The target is a DUF3576 domain-containing protein from Sphingomonadaceae.

Target sequence: MRPTLARTALLIASTGLSLGACQSNNVAPVGMAPAVTNQIGVNTYLWRAAIDTVSFAPLLTADSAGGVIVTDWYSSPNAPGERVKLTVSILDAQLRADAVRVNAVREVNQAGSWVSAPVSAATVQKLEDIILVRARDIRRATVAPS

Starting binder sequence: QSEEEKDKKSREAAKFFTLLLNFAGLDDEMDDAAFKFFLASKEGSSKKTEKKFKKLIKKAPKKNQKDLKKFLKLVRKIR

Folding the sequences together gives this model.
Amino acid sequence: MRPTLARTALLIASTGLSLGACQSNNVAPVGMAPAVTNQIGVNTYLWRAAIDTVSFAPLLTADSAGGVIVTDWYSSPNAPGERVKLTVSILDAQLRADAVRVNAVREVNQAGSWVSAPVSAATVQKLEDIILVRARDIRRATVAPS
Amino acid sequence: QSEEEKDKKSREAAKFFTLLLNFAGLDDEMDDAAFKFFLASKEGSSKKTEKKFKKLIKKAPKKNQKDLKKFLKLVRKIR
Repeated sequence: MRPTLARTALLIASTGLSLGACQSNNVAPVGMAPAVTNQIGVNTYLWRAAIDTVSFAPLLTADSAGGVIVTDWYSSPNAPGERVKLTVSILDAQLRADAVRVNAVREVNQAGSWVSAPVSAATVQKLEDIILVRARDIRRATVAPS
Repeated sequence: QSEEEKDKKSREAAKFFTLLLNFAGLDDEMDDAAFKFFLASKEGSSKKTEKKFKKLIKKAPKKNQKDLKKFLKLVRKIR
């Protein structure tokens, strides 16, 4: 008979280290081979925000893998002699102010011809800021309820 | 009002503001006031920014005033 059964209660520790938090630890800058991780270069919250923000216009291209959205021409019913076309590019996997870029082309109809009209840099910046604000709202709504 | 309904109203206002900036070609003061009013309304307190924006609507070209007033109504619904 062996009376060695008395010590069996201490197992708490150990923990998740082995999760391999360390394993894959690195692929970090996947090198420059973008073929595998195009999605790493596109922040999901920025993508969803950009779609939401520009969906008032018909979309010509919505390439989520490349992070590019291009609208068709859109004219407001209140201003049919003007039209705008937007391109939104998501440039980074992280939600940062410089990860979204908007280009806008504006035209006005003069005597039956569409001619280029200016768009100020401040206006473009405000469009980028709207997308950023929306992206942060989406992230907050997605992460908080956990 | 539910949080989802407030979020929907905020999205509608943001879409309309995006359109307004592209079409109006307005000066930076109007664009800044409209954006500040939008942000303040999402934070739940917008009285000062609303007053400034409404004052600027009166100075805007008449062709733009209809859309600017529509934006005002949309943003008020966010609160």

All structures and effects on binding described here are computed predictions, not laboratory measurements.

## Trial 1: Asp31→Pro

Asp31, in the binder's second helix, hydrogen-bonds to target Thr123. With proline in its place, the modelled interface improves, and this becomes the running best. The ring rests against target Ala122, Thr123 and Lys126, so a broader nonpolar contact may be worth more here than one hydrogen bond.

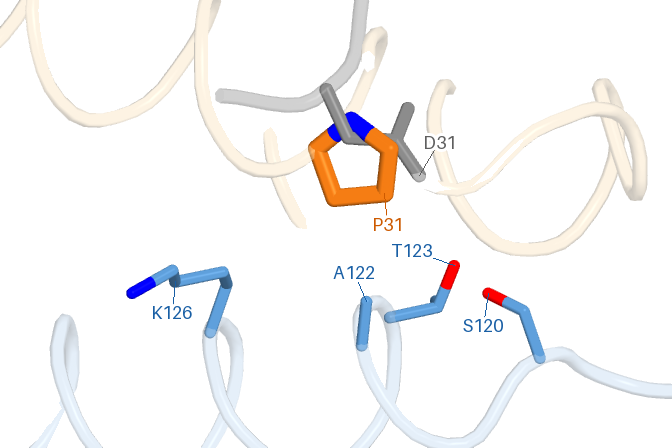
Asp31→Pro beside target Ala122, Thr123 and Lys126, with the old side chain gray, the new one orange and target residues blue. These views use one predicted model apiece and draw its polar contacts as dashes; the description keeps to bonds found in a majority of the models.

## Trial 2: Leu21→Ala, Lys63→Ile, Asn64→Glu

Leu21, in the first helix, grazes target Thr123. In the fourth helix, Lys63 forms a salt bridge with target Glu82, while Asn64 has no lasting partner. The calculation is indifferent, and the running best stands. Ala21 meets target Val84, Ile63 gives up the bridge, and Glu64 lies near the similarly charged Glu82. These changes either matter little or cancel.

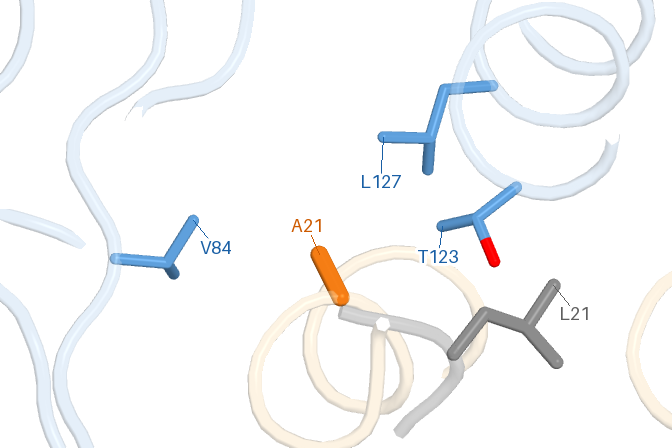
Leu21→Ala with target Val84, Thr123 and Leu127.

## Trial 3: Asp7→Lys, Pro31→Ile

Asp7, in the first helix, pairs with target Arg134 but also lies near target Asp137. Pro31 touches target Ala122, Thr123 and Lys126. The modelled interface deteriorates sharply, and both mutations are dropped. Lys7 finds no stable partner, and Ile31 keeps only Thr123 and Lys126. Losing the salt bridge may contribute, but the two effects are not separated.

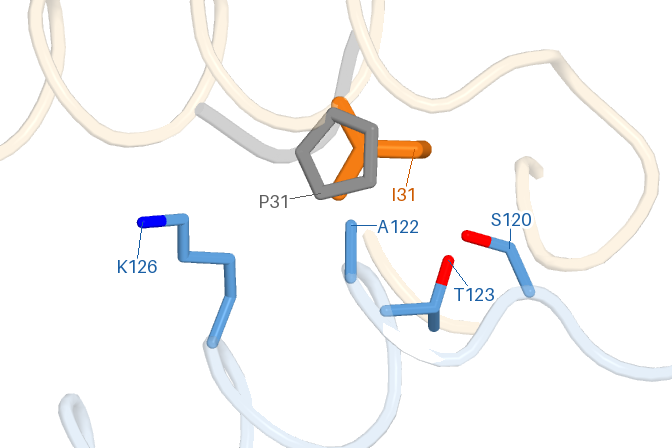
Pro31→Ile with target Ala122, Thr123 and Lys126.

## Trial 4: Asn22→Asp, Asp67→Glu

Asn22, in the first helix, lies against target Val84. Asp67, in the fourth, hydrogen-bonds to target Ser76 and Asn78. The pair is disfavored by the calculation and set aside. Asp22 leaves Val84 and only brushes target Ser76 and Glu82, while Glu67 loses the bond to Ser76. A charge probably suits the nonpolar surface around Val84 poorly, though either mutation could be responsible.

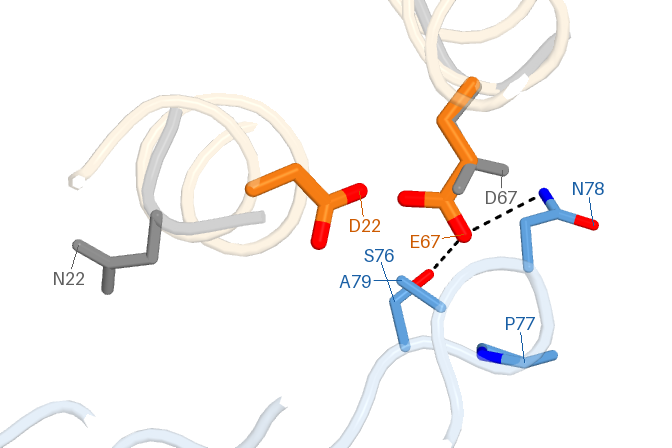
Asn22→Asp and Asp67→Glu near target Ser76, Pro77 and Asn78, with the old binder laid onto the new pose.

## Trial 5: Lys15→Glu

Lys15, in the first helix, lightly touches target Asp52, Thr53, Ser55 and Phe56. The charge reversal underperforms in silico and is not kept. Glu15 holds none of these contacts, plausibly because the acidic Asp52 repels it.

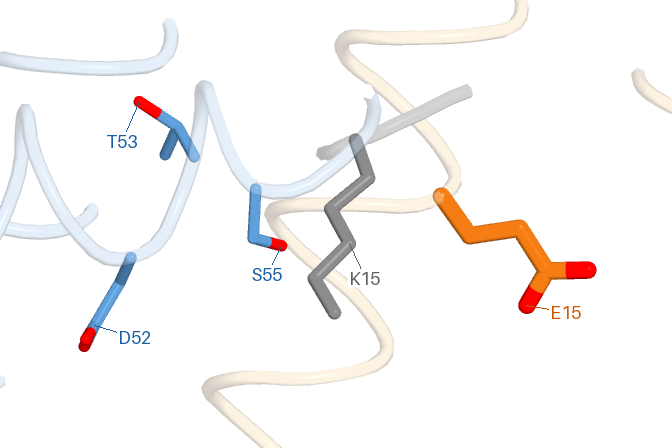
Lys15→Glu with target Asp52, Thr53 and Ser55.

## Trial 6: Lys9→His, Thr18→Val

Both sit in the first helix, where Lys9 makes no regular contact and Thr18 meets target Phe56 and Leu127. This design outperforms the running best in silico and replaces it. The binder shifts, and Val18 adds target Leu86 to its partners, while His9 stays off the interface. Swapping a hydroxyl for a methyl in a hydrophobic patch is the likelier explanation, although it is not tested alone.

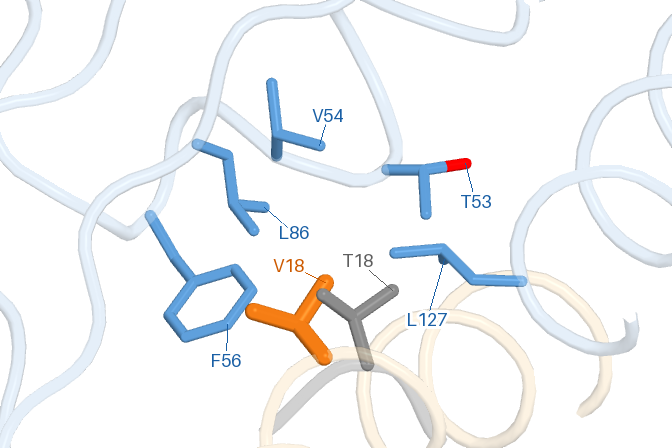
Thr18→Val with target Phe56, Leu86 and Leu127.

## Trial 7: Pro31→Ile, Phe38→Trp, Thr49→Ser

Pro31 contacts target Ala122, Thr123 and Lys126, and Phe38, further along the second helix, contacts target Ile130. Thr49, in the third helix, has no consistent partner. The calculation favors the trio, and all three are carried forward.

The pose moves again. Trp38 spans target Ile130 and Val133, Ile31 touches Ala122 and Lys126, and Ser49 remains uninvolved. The larger ring may cover the target helix better, but the credit cannot be assigned. Pro31→Ile also appeared in the unfavorable trial 3, so its effect cannot be read from either combination alone.

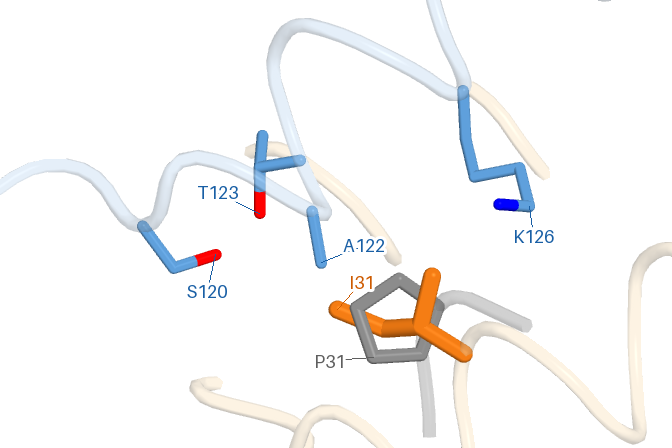
Pro31→Ile with target Ala122, Thr123 and Lys126.

## Trial 8: Gly25→Asp

Gly25 lies in the loop after the first helix, without a persistent target contact. The modelled interface is essentially unchanged, so glycine stays. Asp25 also finds no partner, which probably explains why the charge is tolerated.

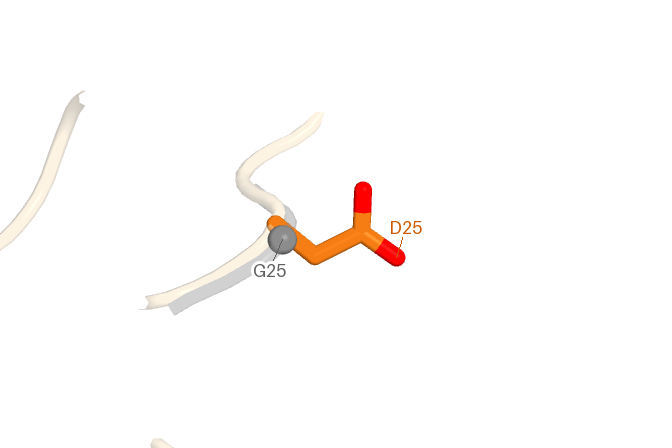
Gly25→Asp, with no target residue close enough to draw.

## Trial 9: Phe17→His, Leu21→Glu

In the first helix, Phe17 rests on target Ile130, and Leu21 on target Thr123, Lys126 and Leu127. The variant is strongly disfavored by the calculation and discarded. The binder adopts a different pose, with His17 against Lys126 and Glu21 reaching target Arg106 and Val119 and hydrogen-bonding to target Ser120 and Thr123. The new hydrogen bonds apparently cannot repay the loss of hydrophobic contact with Ile130 and Leu127.

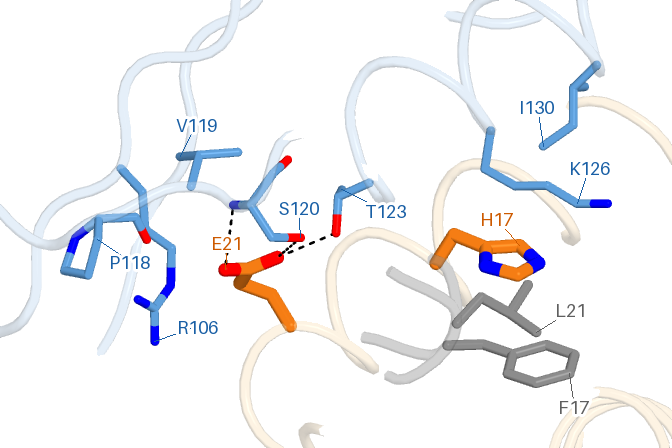
Leu21→Glu and Phe17→His with target Arg106, Ser120, Thr123, Lys126 and Ile130, the old binder laid onto the new pose.

## Trial 10: Ala14→Glu, Leu21→Met

Ala14, in the first helix, just reaches target Ile130, while Leu21 meets target Thr123, Lys126 and Leu127. The result is level in silico, and neither mutation is retained. Met21 keeps those partners and adds a backbone hydrogen bond to Thr123. Glu14 leans on Ile130, but binder Val18 and Trp38 lose it, so gains and losses may balance.

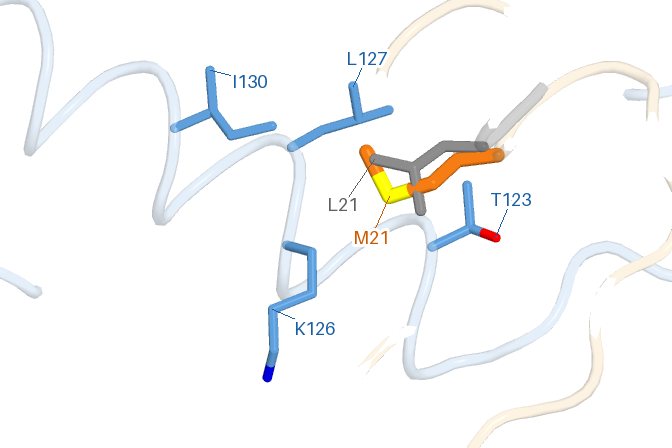
Leu21→Met with target Thr123, Lys126 and Leu127.

## Trial 11: Arg11→Ile, Leu39→Ile

Arg11, in the first helix, lies against target Arg134 despite their shared charge. Leu39, in the second, touches target Val133. This pair underperforms by a wide margin in silico, leaving the running best in place. Each isoleucine keeps its predecessor's partner, so the contacts do not explain the drop.

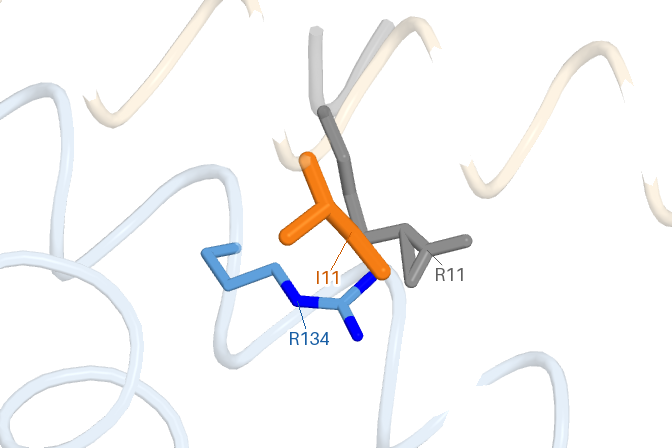
Arg11→Ile with target Arg134.

## Trial 12: Ala14→Arg, Asn22→Leu

Ala14 skims target Ile130, and Asn22 touches only target Val84. The modelled interface improves, giving a new running best. Leu22 nestles among target Phe56, Val84, Leu86 and Leu127, and binder Leu19 gains target Tyr74. Arg14 lies along Ile130 and target Arg134, close to a like charge, while binder Asp7 loses its bridge to Arg134. Filling the hydrophobic pocket is an appealing explanation, consistent with the aspartate in trial 4, but Arg14 may also contribute.

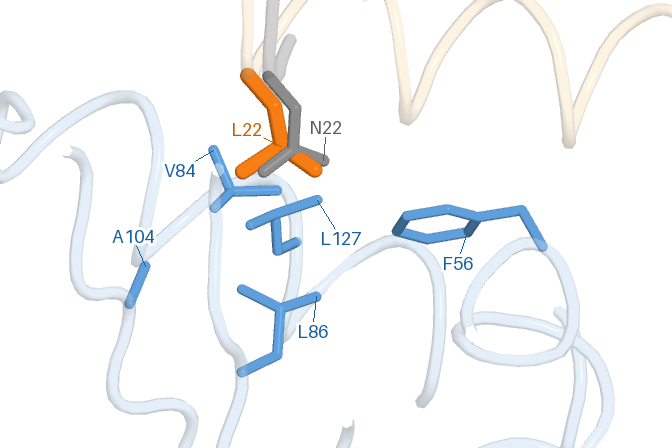
Asn22→Leu with target Phe56, Val84, Leu86 and Leu127.

## Trial 13: Arg14→Val, Leu19→Met

Arg14 contacts target Ile130 and Arg134, and Leu19, on the same helix, contacts target Phe56 and Tyr74. The calculation disfavors the changes, which are not kept. Val14 trades Arg134 for target Thr53, Met19 adds target Ser76, and binder Asp7 regains its salt bridge. However, binder Val18 loses Ile130, and binder Leu22 loses target Val84 and Leu127. Looser packing at the center may outweigh the gains around it.

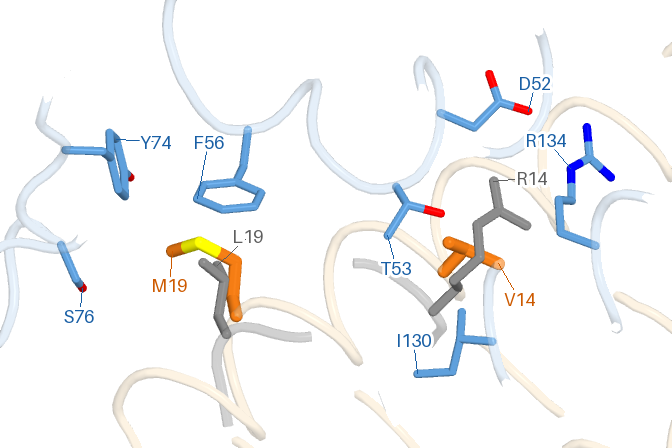
Arg14→Val and Leu19→Met with target Thr53, Phe56, Tyr74, Ser76, Ile130 and Arg134.

## Trial 14: Lys42→Leu

Lys42, in the second helix, touches target Val133 and forms a salt bridge with target Asp137. Leucine makes no appreciable difference to the calculation, so lysine remains. Leu42 merely brushes Val133, suggesting that the lost bridge contributes little to predicted binding.

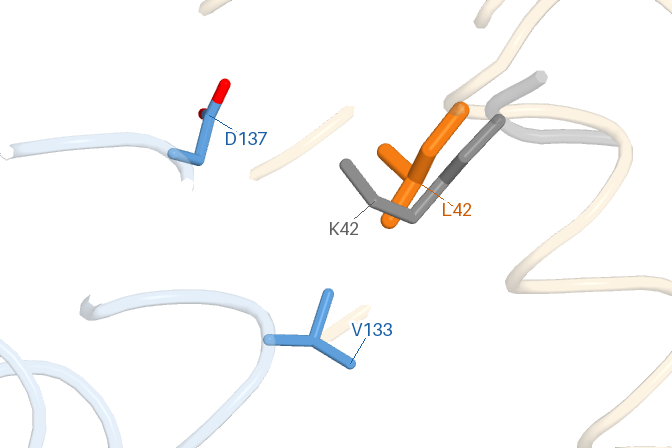
Lys42→Leu with target Val133 and Asp137.

## Trial 15: Phe35→Thr, Leu39→Phe

In the second helix, Phe35 covers target Lys126 and Asp129, and Leu39 meets target Val133. The modelled interface deteriorates, and the running best holds. Thr35 keeps only Lys126. Phe39 reaches Asp129, Val133 and target Ile130, while binder Trp38 loses both Ile130 and Val133. The new ring seems to displace its neighbor, and the smaller side chain at 35 may add to the cost.

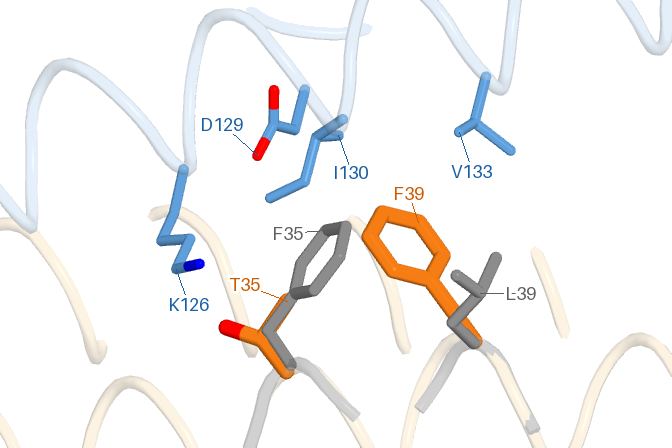
Leu39→Phe and Phe35→Thr with target Lys126, Asp129, Ile130 and Val133.

## Trial 16: Leu19→Ile

Leu19 sits against target Phe56 and Tyr74. The isomer performs about equally in silico and is not adopted. Ile19 retains both partners, so this aromatic surface appears to accept either shape.

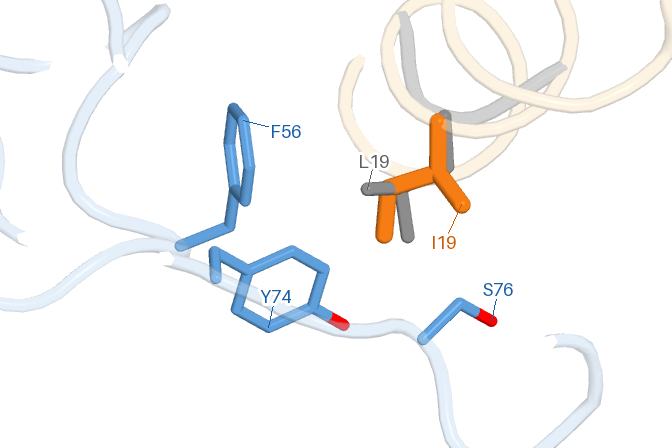
Leu19→Ile with target Phe56, Tyr74 and Ser76.

## The resulting design and the target's preferences

The overall best is the design from trial 12, whose confidently modelled interface is strongly favored over the starting one. It carries Lys9→His, Ala14→Arg, Thr18→Val, Asn22→Leu, Asp31→Ile, Phe38→Trp and Thr49→Ser.

Final binder sequence: QSEEEKDKHSREARKFFVLLLLFAGLDDEMIDAAFKFWLASKEGSSKKSEKKFKKLIKKAPKKNQKDLKKFLKLVRKIR

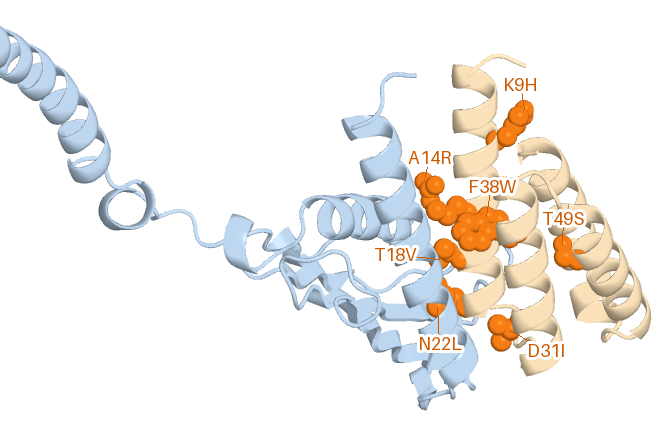
The final complex, with the target pale blue, the binder pale orange and side chains that differ from the start as orange spheres.

The predictions favor two binder helices presenting largely hydrophobic faces. On the first, aliphatic Val18 and Leu22 fill the target patch formed by Phe56, Val84, Leu86 and Leu127. Around them, Phe17 covers target Ile130, leucine or isoleucine at 19 meets target Phe56 and Tyr74, and Phe23 lies against target Tyr74 and Val84. The long side chain of Arg14 reaches target Ile130 and Arg134.

On the second helix, the predictions favor a nonpolar residue at 31 near target Ala122 and Lys126, aromatic rings at 35 and 38, and leucine at 39, together covering the target helix as far as Val133.

Salt bridges look less important, since the one from binder Lys42 can be lost without a computed penalty. The predictions argue against an acid at binder position 15 and, less certainly because those mutations came in pairs, against acids at 21 or 22, histidine at 17, and bulk at 39 that competes with Trp38. The pairs Asp7→Lys with Pro31→Ile and Arg11→Ile with Leu39→Ile are also strongly disfavored, for reasons the contacts do not settle.